Designing a minibinder against a ProQ/FINO family protein

The target was a ProQ/FINO family protein from the Rhizobium/Agrobacterium group, possibly a single domain of it. Its binding site was mostly helical, with aromatic and aliphatic side chains set among many lysines and arginines.

Target sequence: MRTLRNSRKFKIYKQARRELTTRFPSAFPRSGKRPALKVGILEDIRSAGELRISMTSCRRFLSIWTRSTAYLVNMTAGKPRVGLDGCQAGCVSDGHHREARATLTRRKSAKGKAAHLIEDFNS

Starting binder, 63 residues: MTKEEKIIAVLKEFVKLVKSGAKQSVIDEYLSKAPEEVKEEVEIFIDFYEGGGKKKVEDYLEN

Modelled complex:
């Protein structure tokens, strides 16, 4: 029996999430909506230094965190991007807004359409 | 129930809600009611699920 909890990728994400939500709670809140993040925030994390995790782990964290539904919803909310301190740091471009909305729409349609398509194919 | 069993139960219902096309507000409300002791790890699994680990999470739940 395989267990996802023991996978290296899962453990790395869990560890990075714990550290980054503790160090930068304004940018990475543990609950609630996830604010749109400053373009280049990875370099700000590097500059802050004194992390227990590698920058590779931070990059992997961001790739998962920014694909979450909680993050994408906020990308479409018309709110500014925030830096590590929670202060406004740029905006969400029209392109990024549309991309986030398209992703959310695709996820909603895939849920409903997958159930319908399976029924259609089996009928 | 063990902590792992609680996590699996919450995640099974989460996946069921997602596949049935439930609105995100319904999913969020259900998750808000999860036992506090498992909320953090449930969120981590969900992040991983949405971030490209969907099949791995589903396989974990179906064993």
């Amino acid at each position: 029996m395989r267990t996802l909890r023991n996978s290296r990728k899962f453990k790395i994400y869990k560890q990075a999430r714990r550290e980054l939500t503790t160090r930068f709670p304004s940018a990475f809140p543990r609950s609630g909506k996830r604010p749109a993040l400053k373009v280049g925030i990875l370099e700000d994390i590097r500059s802050a230094g004194e992390l227990r995790i590698s920058m590779t782990s931070c990059r992997r964290f961001l790739s998962i965190w920014t694909r979450s539904t909680a993050y994408l919803v906020n990308m479409t909310a018309g709110k500014p991007r925030v830096g590590l301190d929670g202060c406004q740091a740029g905006c969400v471009s029209d392109g990024h807004h549309r991309e986030a909305r398209a992703t959310l729409t695709r996820r909603k349609s895939a849920k409903g359409k997958a159930a319908h398509l399976i029924e259609d194919f089996n009928s | 129930m063990t902590k792992e069993e609680k996590i699996i139960a919450v995640l099974k219902e989460f996946v069921k809600l997602v596949k049935s096309g439930a609105k995100q507000s319904v999913i969020d409300e259900y998750l808000s009611k999860a036992p506090e002791e498992v909320k953090e790890e449930v969120e981590i699994f969900i992040d991983f699920y949405e971030g490209g680990g969907k099949k791995k999470v589903e396989d974990y739940l179906e064993n």

Initially, helix 3 of the binder supplied most of the interface. Its I44, F45 and F48 gathered around target F10, while D47 reached target Y13, R17 and R34, and E50 met target T69. All structures and binding effects described here were predicted, not measured.

1. Introduced into the starting binder, E4A and F48M gave a predicted affinity that was severely compromised. Binder E4 had formed a salt bridge with target R5, and F48 had rested against target L4, K9, F10 and I64. The variant could not be placed reliably on the target, and neither replacement could be blamed alone. The starting design was kept.

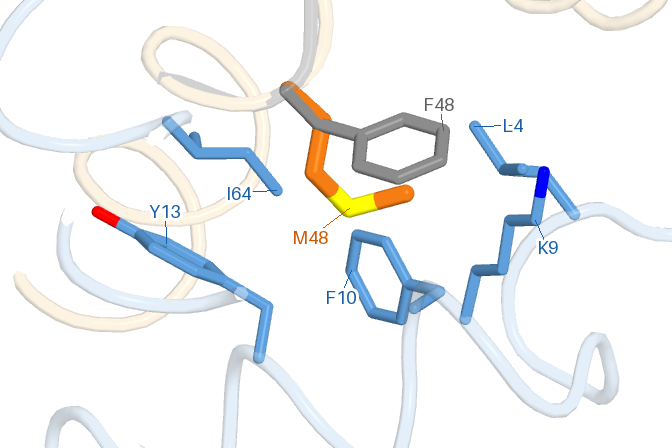
F48M is overlaid on the earlier pose, with the old side chain gray, the new one orange and target L4, K9, F10, Y13 and I64 blue. These views use one predicted model apiece and draw its polar contacts as dashes; only those that persist from model to model count as bonds in the text.

2. The computed outcome of V18A and D47E was a less stable complex, so both were dropped. In helix 1, A18 touched target A114, whereas valine had grazed target K111. E47 kept the aspartate's hydrogen bond to target Y13 and its salt bridges to target R17 and R34, but the binder shifted. The longer glutamate may have preserved these bonds at a cost to the overall fit, although V18A could also have contributed.

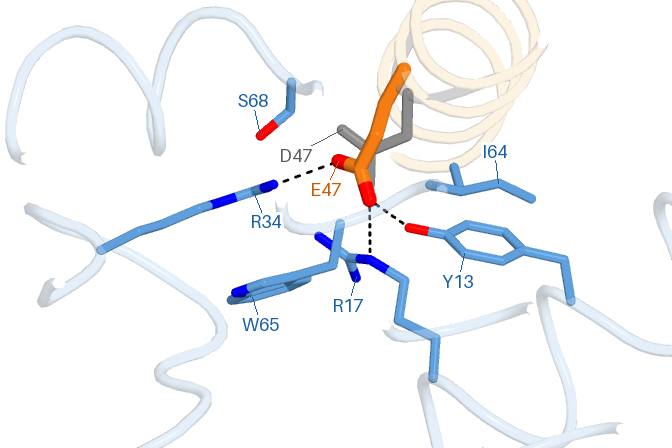
D47E is shown with target Y13, R17, R34, I64, W65 and S68.

3. With F45Y, D47Q, E50H and G51Q applied, predicted binding was greatly reduced. All lay in helix 3, and no dependable pose emerged. Glutamine lacks the charge that paired D47 with target R17 and R34, and E50H altered the side chain hydrogen-bonded to target T69. Losing acids opposite a basic surface was a plausible cause, though not an isolated one. None was retained.

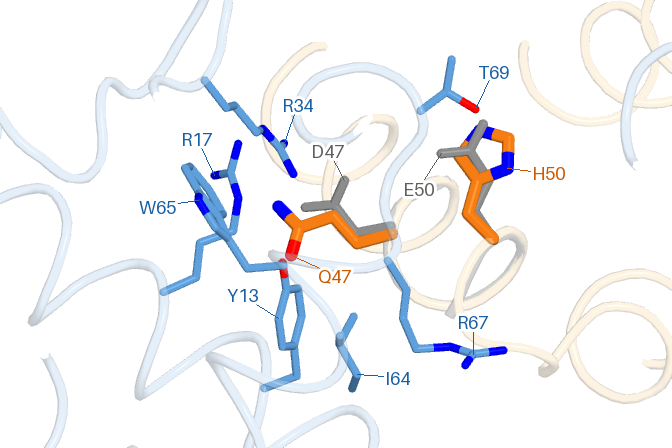
D47Q and E50H are overlaid on the earlier pose near target Y13, R17, R34 and T69.

4. For K56F, the model indicated improved binding. In helix 4, K56 had lain against target L4, with its positive charge close to target K9. The binder moved, and F56 settled against target N6, S7 and F10. Relief of charge repulsion, new packing or both could explain the gain. This became the best design so far.

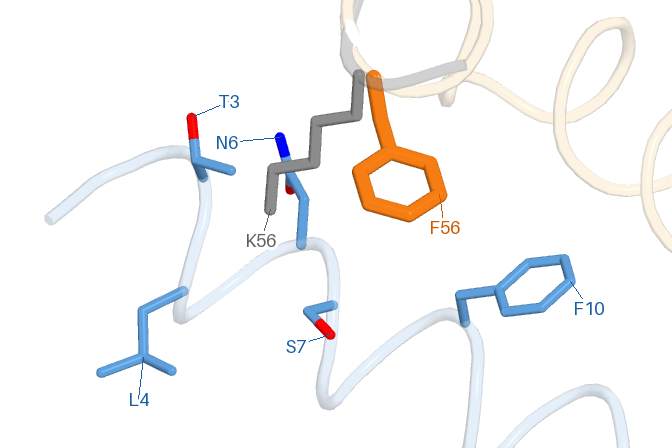
K56F is shown with target T3, L4, N6, S7 and F10.

5. Computationally, the binder carrying S20K and F56E bound comparably to the best design so far, which was kept. Position 20 in helix 1 made no lasting contact. E56 only brushed target L4 and K9, but in the shifted pose binder E41 paired with target R5, and F45 and F48 met target L4. The ring at 56 thus seemed dispensable, suggesting that removing the lysine had mattered in design 4.

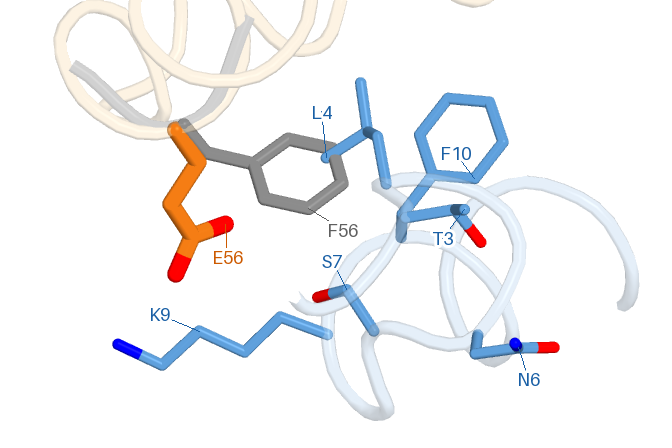
F56E is shown with target L4, N6, S7, K9 and F10.

6. Introduced together, K19R, D47E, Y49L and G51S gave a far lower predicted affinity and were discarded. E47 kept its polar bonds but no longer lay against target Y13. S51 met target I64, L49 reached target I118, and R19 skimmed target A115. As the binder shifted, Q24 left target T69 and F56 left target S7 and F10. The new contacts near the target's C-terminus apparently did not compensate.

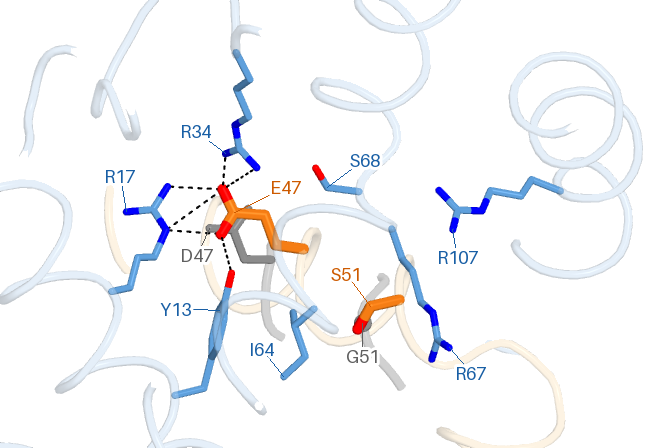
D47E and G51S are shown with target Y13, R17, R34, I64 and R67.

7. The modelled outcome of L17M, V38I, E43D and E62K was a more stable complex, and all were carried forward. Binder positions 17, 38 and 62 had no persistent target contact before or after. In helix 3, the shorter D43 gave up a salt bridge to target R17 and only grazed target R17 and R30, while binder E40 gained packing against target R18. These contacts did not clearly explain the improvement.

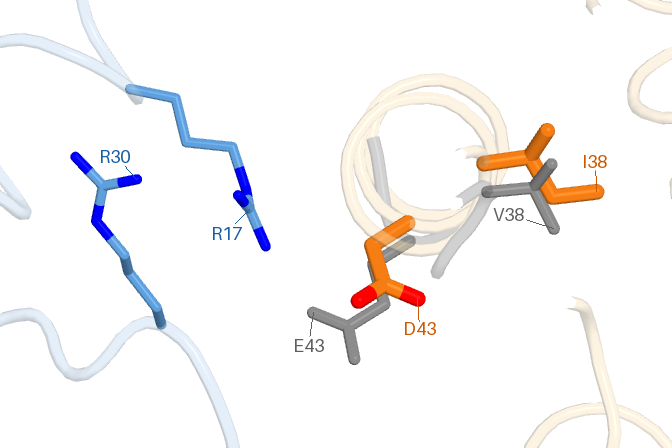
E43D and V38I are shown with target R17 and R30.

8. With Q24R, E40R, D47N and F56L applied, binding was expected to fall sharply. No reliable pose was found, and the set was rejected. E40R put a positive charge where an acid had paired with target R18 and R30, D47N neutralized the partner of target R17 and R34, and Q24R added a cation near target T69. Poorer charge complementarity was a likely reason, though the changes were not separated.

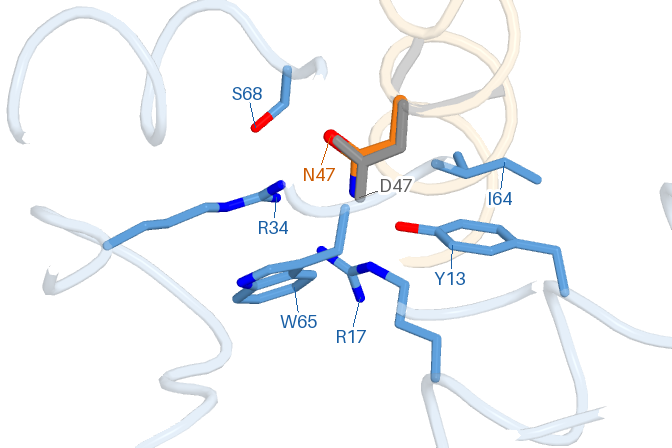
D47N is overlaid on the earlier pose near target Y13, R17 and R34.

9. For A22L, F48V, E50R and N63S, the model indicated impaired binding, so none was kept. The smaller V48 touched target F10 and Y13 but lost the ring's contacts with target K9 and I64. R50 still hydrogen-bonded to target T69, yet brought its positive charge close to target R107. Either change could have hurt, whereas the loop replacements at 22 and 63 made little or no contact.

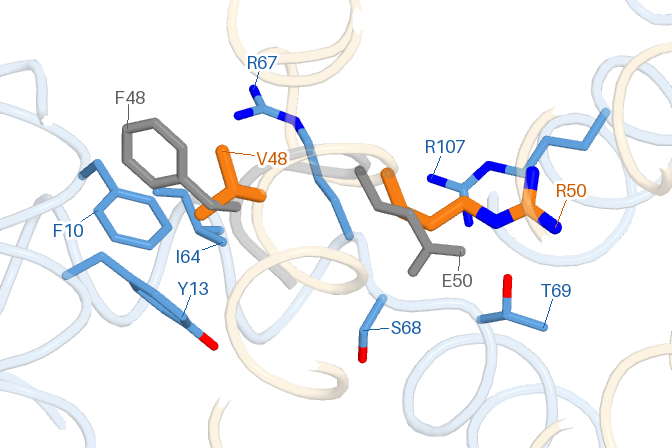
E50R and F48V are shown with target F10, Y13, I64, T69 and R107.

10. Computationally, the binder carrying D43E bound less favorably than the best design so far. This reversal restored the salt bridge to target R17, but binder E41 lost its bridge to target R18. Aspartate therefore stayed, and it had probably contributed to the gain in design 7. A new salt bridge has to be weighed against what changes around it.

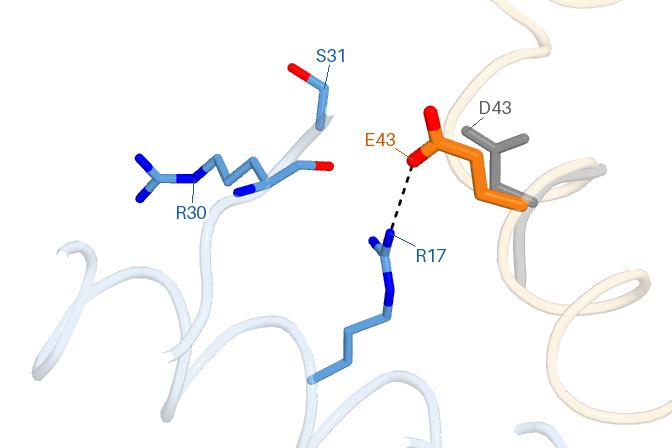
D43E is shown with target R17, R30 and S31.

11. Introduced into the binder, E4L, I44T, D47E and F56Q gave a weaker predicted affinity and were set aside. T44 kept the isoleucine's neighbors and added a hydrogen bond to target R17, while E47 added contacts with target W65 and S68. However, the pose moved, Q56 lay against target N6 instead of S7 and F10, and binder E40 and E41 lost interactions with target R18. Binder position 4 remained out of contact. The local gains seemed insufficient to offset the losses.

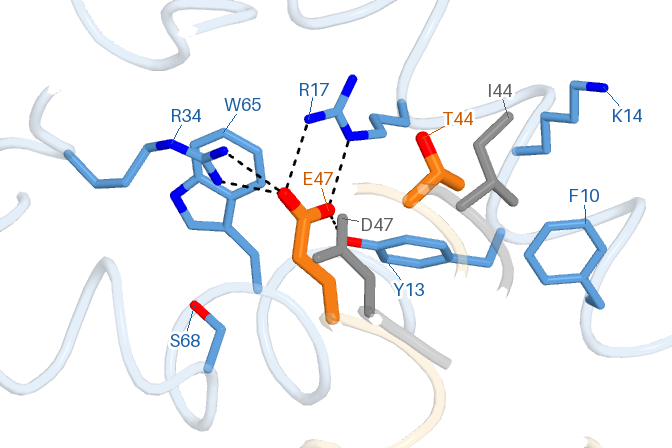
D47E and I44T are shown with target F10, Y13, K14, R17, R34, W65 and S68.

12. The computed outcome of F48Q was a strongly destabilized complex, with no trustworthy pose. Made alone, this replacement isolated the role of F48. Its ring had covered target K9, F10 and I64, a largely nonpolar patch that a polar amide would probably fill poorly. The result also made F48M a plausible cause of the loss in design 1. Phenylalanine was retained.

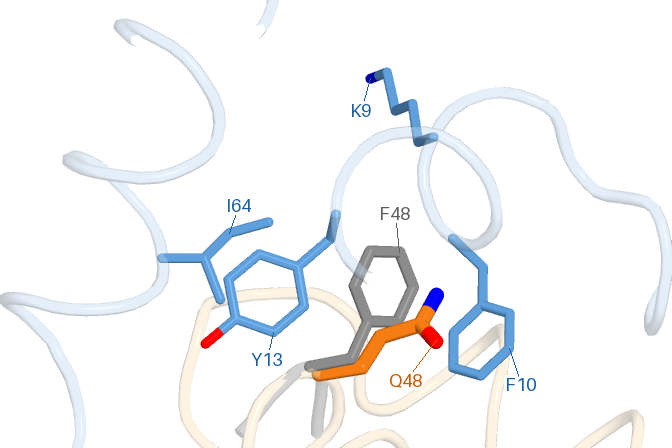
F48Q is overlaid on the earlier pose near target K9, F10, Y13 and I64.

13. With F45H and Y60K applied, predicted binding was enhanced, and both were carried forward. In helix 3, H45 rested against target F10 as phenylalanine had. In helix 4, K60 just reached the same target residue, where tyrosine had made no regular contact. These small differences neither explained the gain nor showed which replacement produced it.

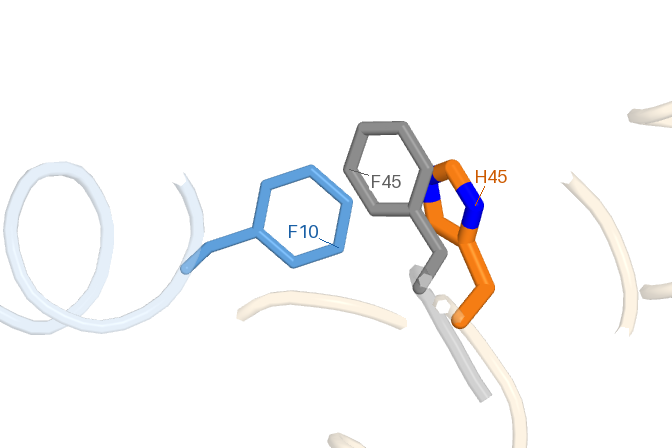
F45H is shown with target F10.

14. For K12R, the model indicated essentially unaltered binding. Neither side chain at this helix 1 position engaged the target consistently, and the charge was conserved, which fitted a neutral result. The best design so far kept K12.

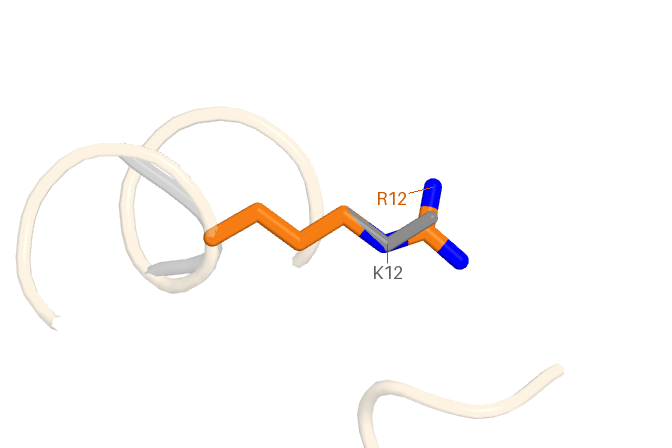
K12R is shown with the old binder overlaid on the new pose and no target residue close enough to draw.

15. Computationally, the binder carrying E40W, D47F, G51Y and F56T bound far less favorably than the best design so far, and it was discarded. Its position on the target was uncertain. Aromatic rings replaced the acids paired with target R17, R18 and R34, and tyrosine added bulk where the G51 backbone had hydrogen-bonded to target R67. Lost charge pairing and crowding were both possible causes.

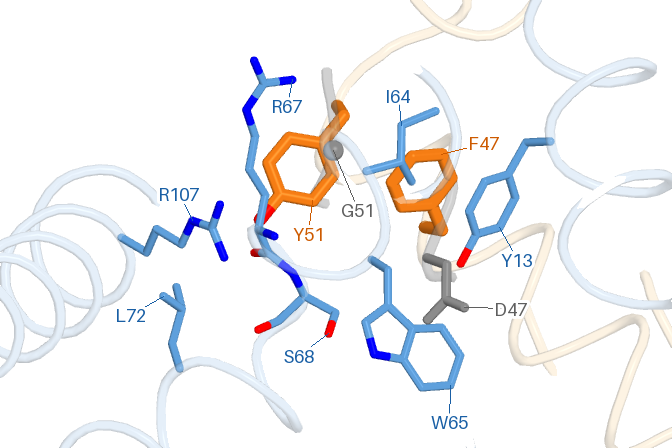
D47F and G51Y are overlaid on the earlier pose near target Y13, I64, W65 and R67.

16. Introduced together, E40F, E41V, I44R and F48L gave a much poorer predicted affinity, again without a credible pose. The binder lost acids that had paired with target K14 and R18, along with the ring at 48. Arginine also replaced an isoleucine nestled among target F10, Y13, K14 and R17, where a positive charge would probably be repelled. No single cause could be assigned, and none of the replacements was kept.

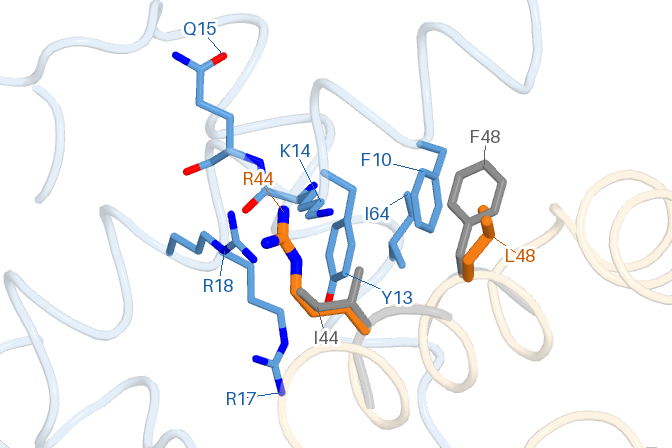
I44R and F48L are overlaid on the earlier pose near target F10, Y13, K14, R17 and I64.

The best design overall was design 13, which carried L17M, V38I, E43D, F45H, K56F, Y60K and E62K. It was predicted to bind far better than the starting design, with a confidently modelled interface.

Final sequence: MTKEEKIIAVLKEFVKMVKSGAKQSVIDEYLSKAPEEIKEEVDIHIDFYEGGGKKFVEDKLKN

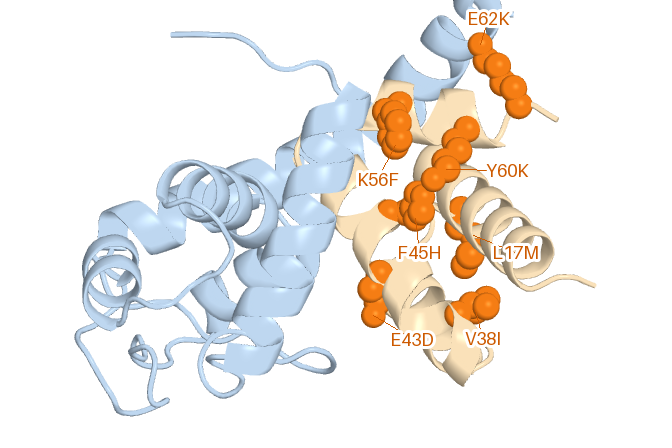
The final complex is shown with the target pale blue, the binder pale orange and side chains that differ from the start as orange spheres.

Against this target, the predictions favored a binder helix with a nonpolar center flanked by acids. Binder I44 and F48 covered the surface around target F10, Y13 and I64, with the clearest evidence for phenylalanine at 48, while histidine served at 45. Binder E40, E41 and D47 paired with the target's basic side chains, E50 hydrogen-bonded to target T69, and the backbone of the small G51 met target R67. Aspartate was preferred to glutamate at 43. At 56, phenylalanine was preferred to lysine, and glutamate appeared tolerable.

The predictions disfavored designs that removed the ring at 48, lengthened or neutralized D47, enlarged G51, or put arginine at 40, 44 or 50. Apart from F48Q, these replacements were tried only in combination, so their individual costs remained inferences.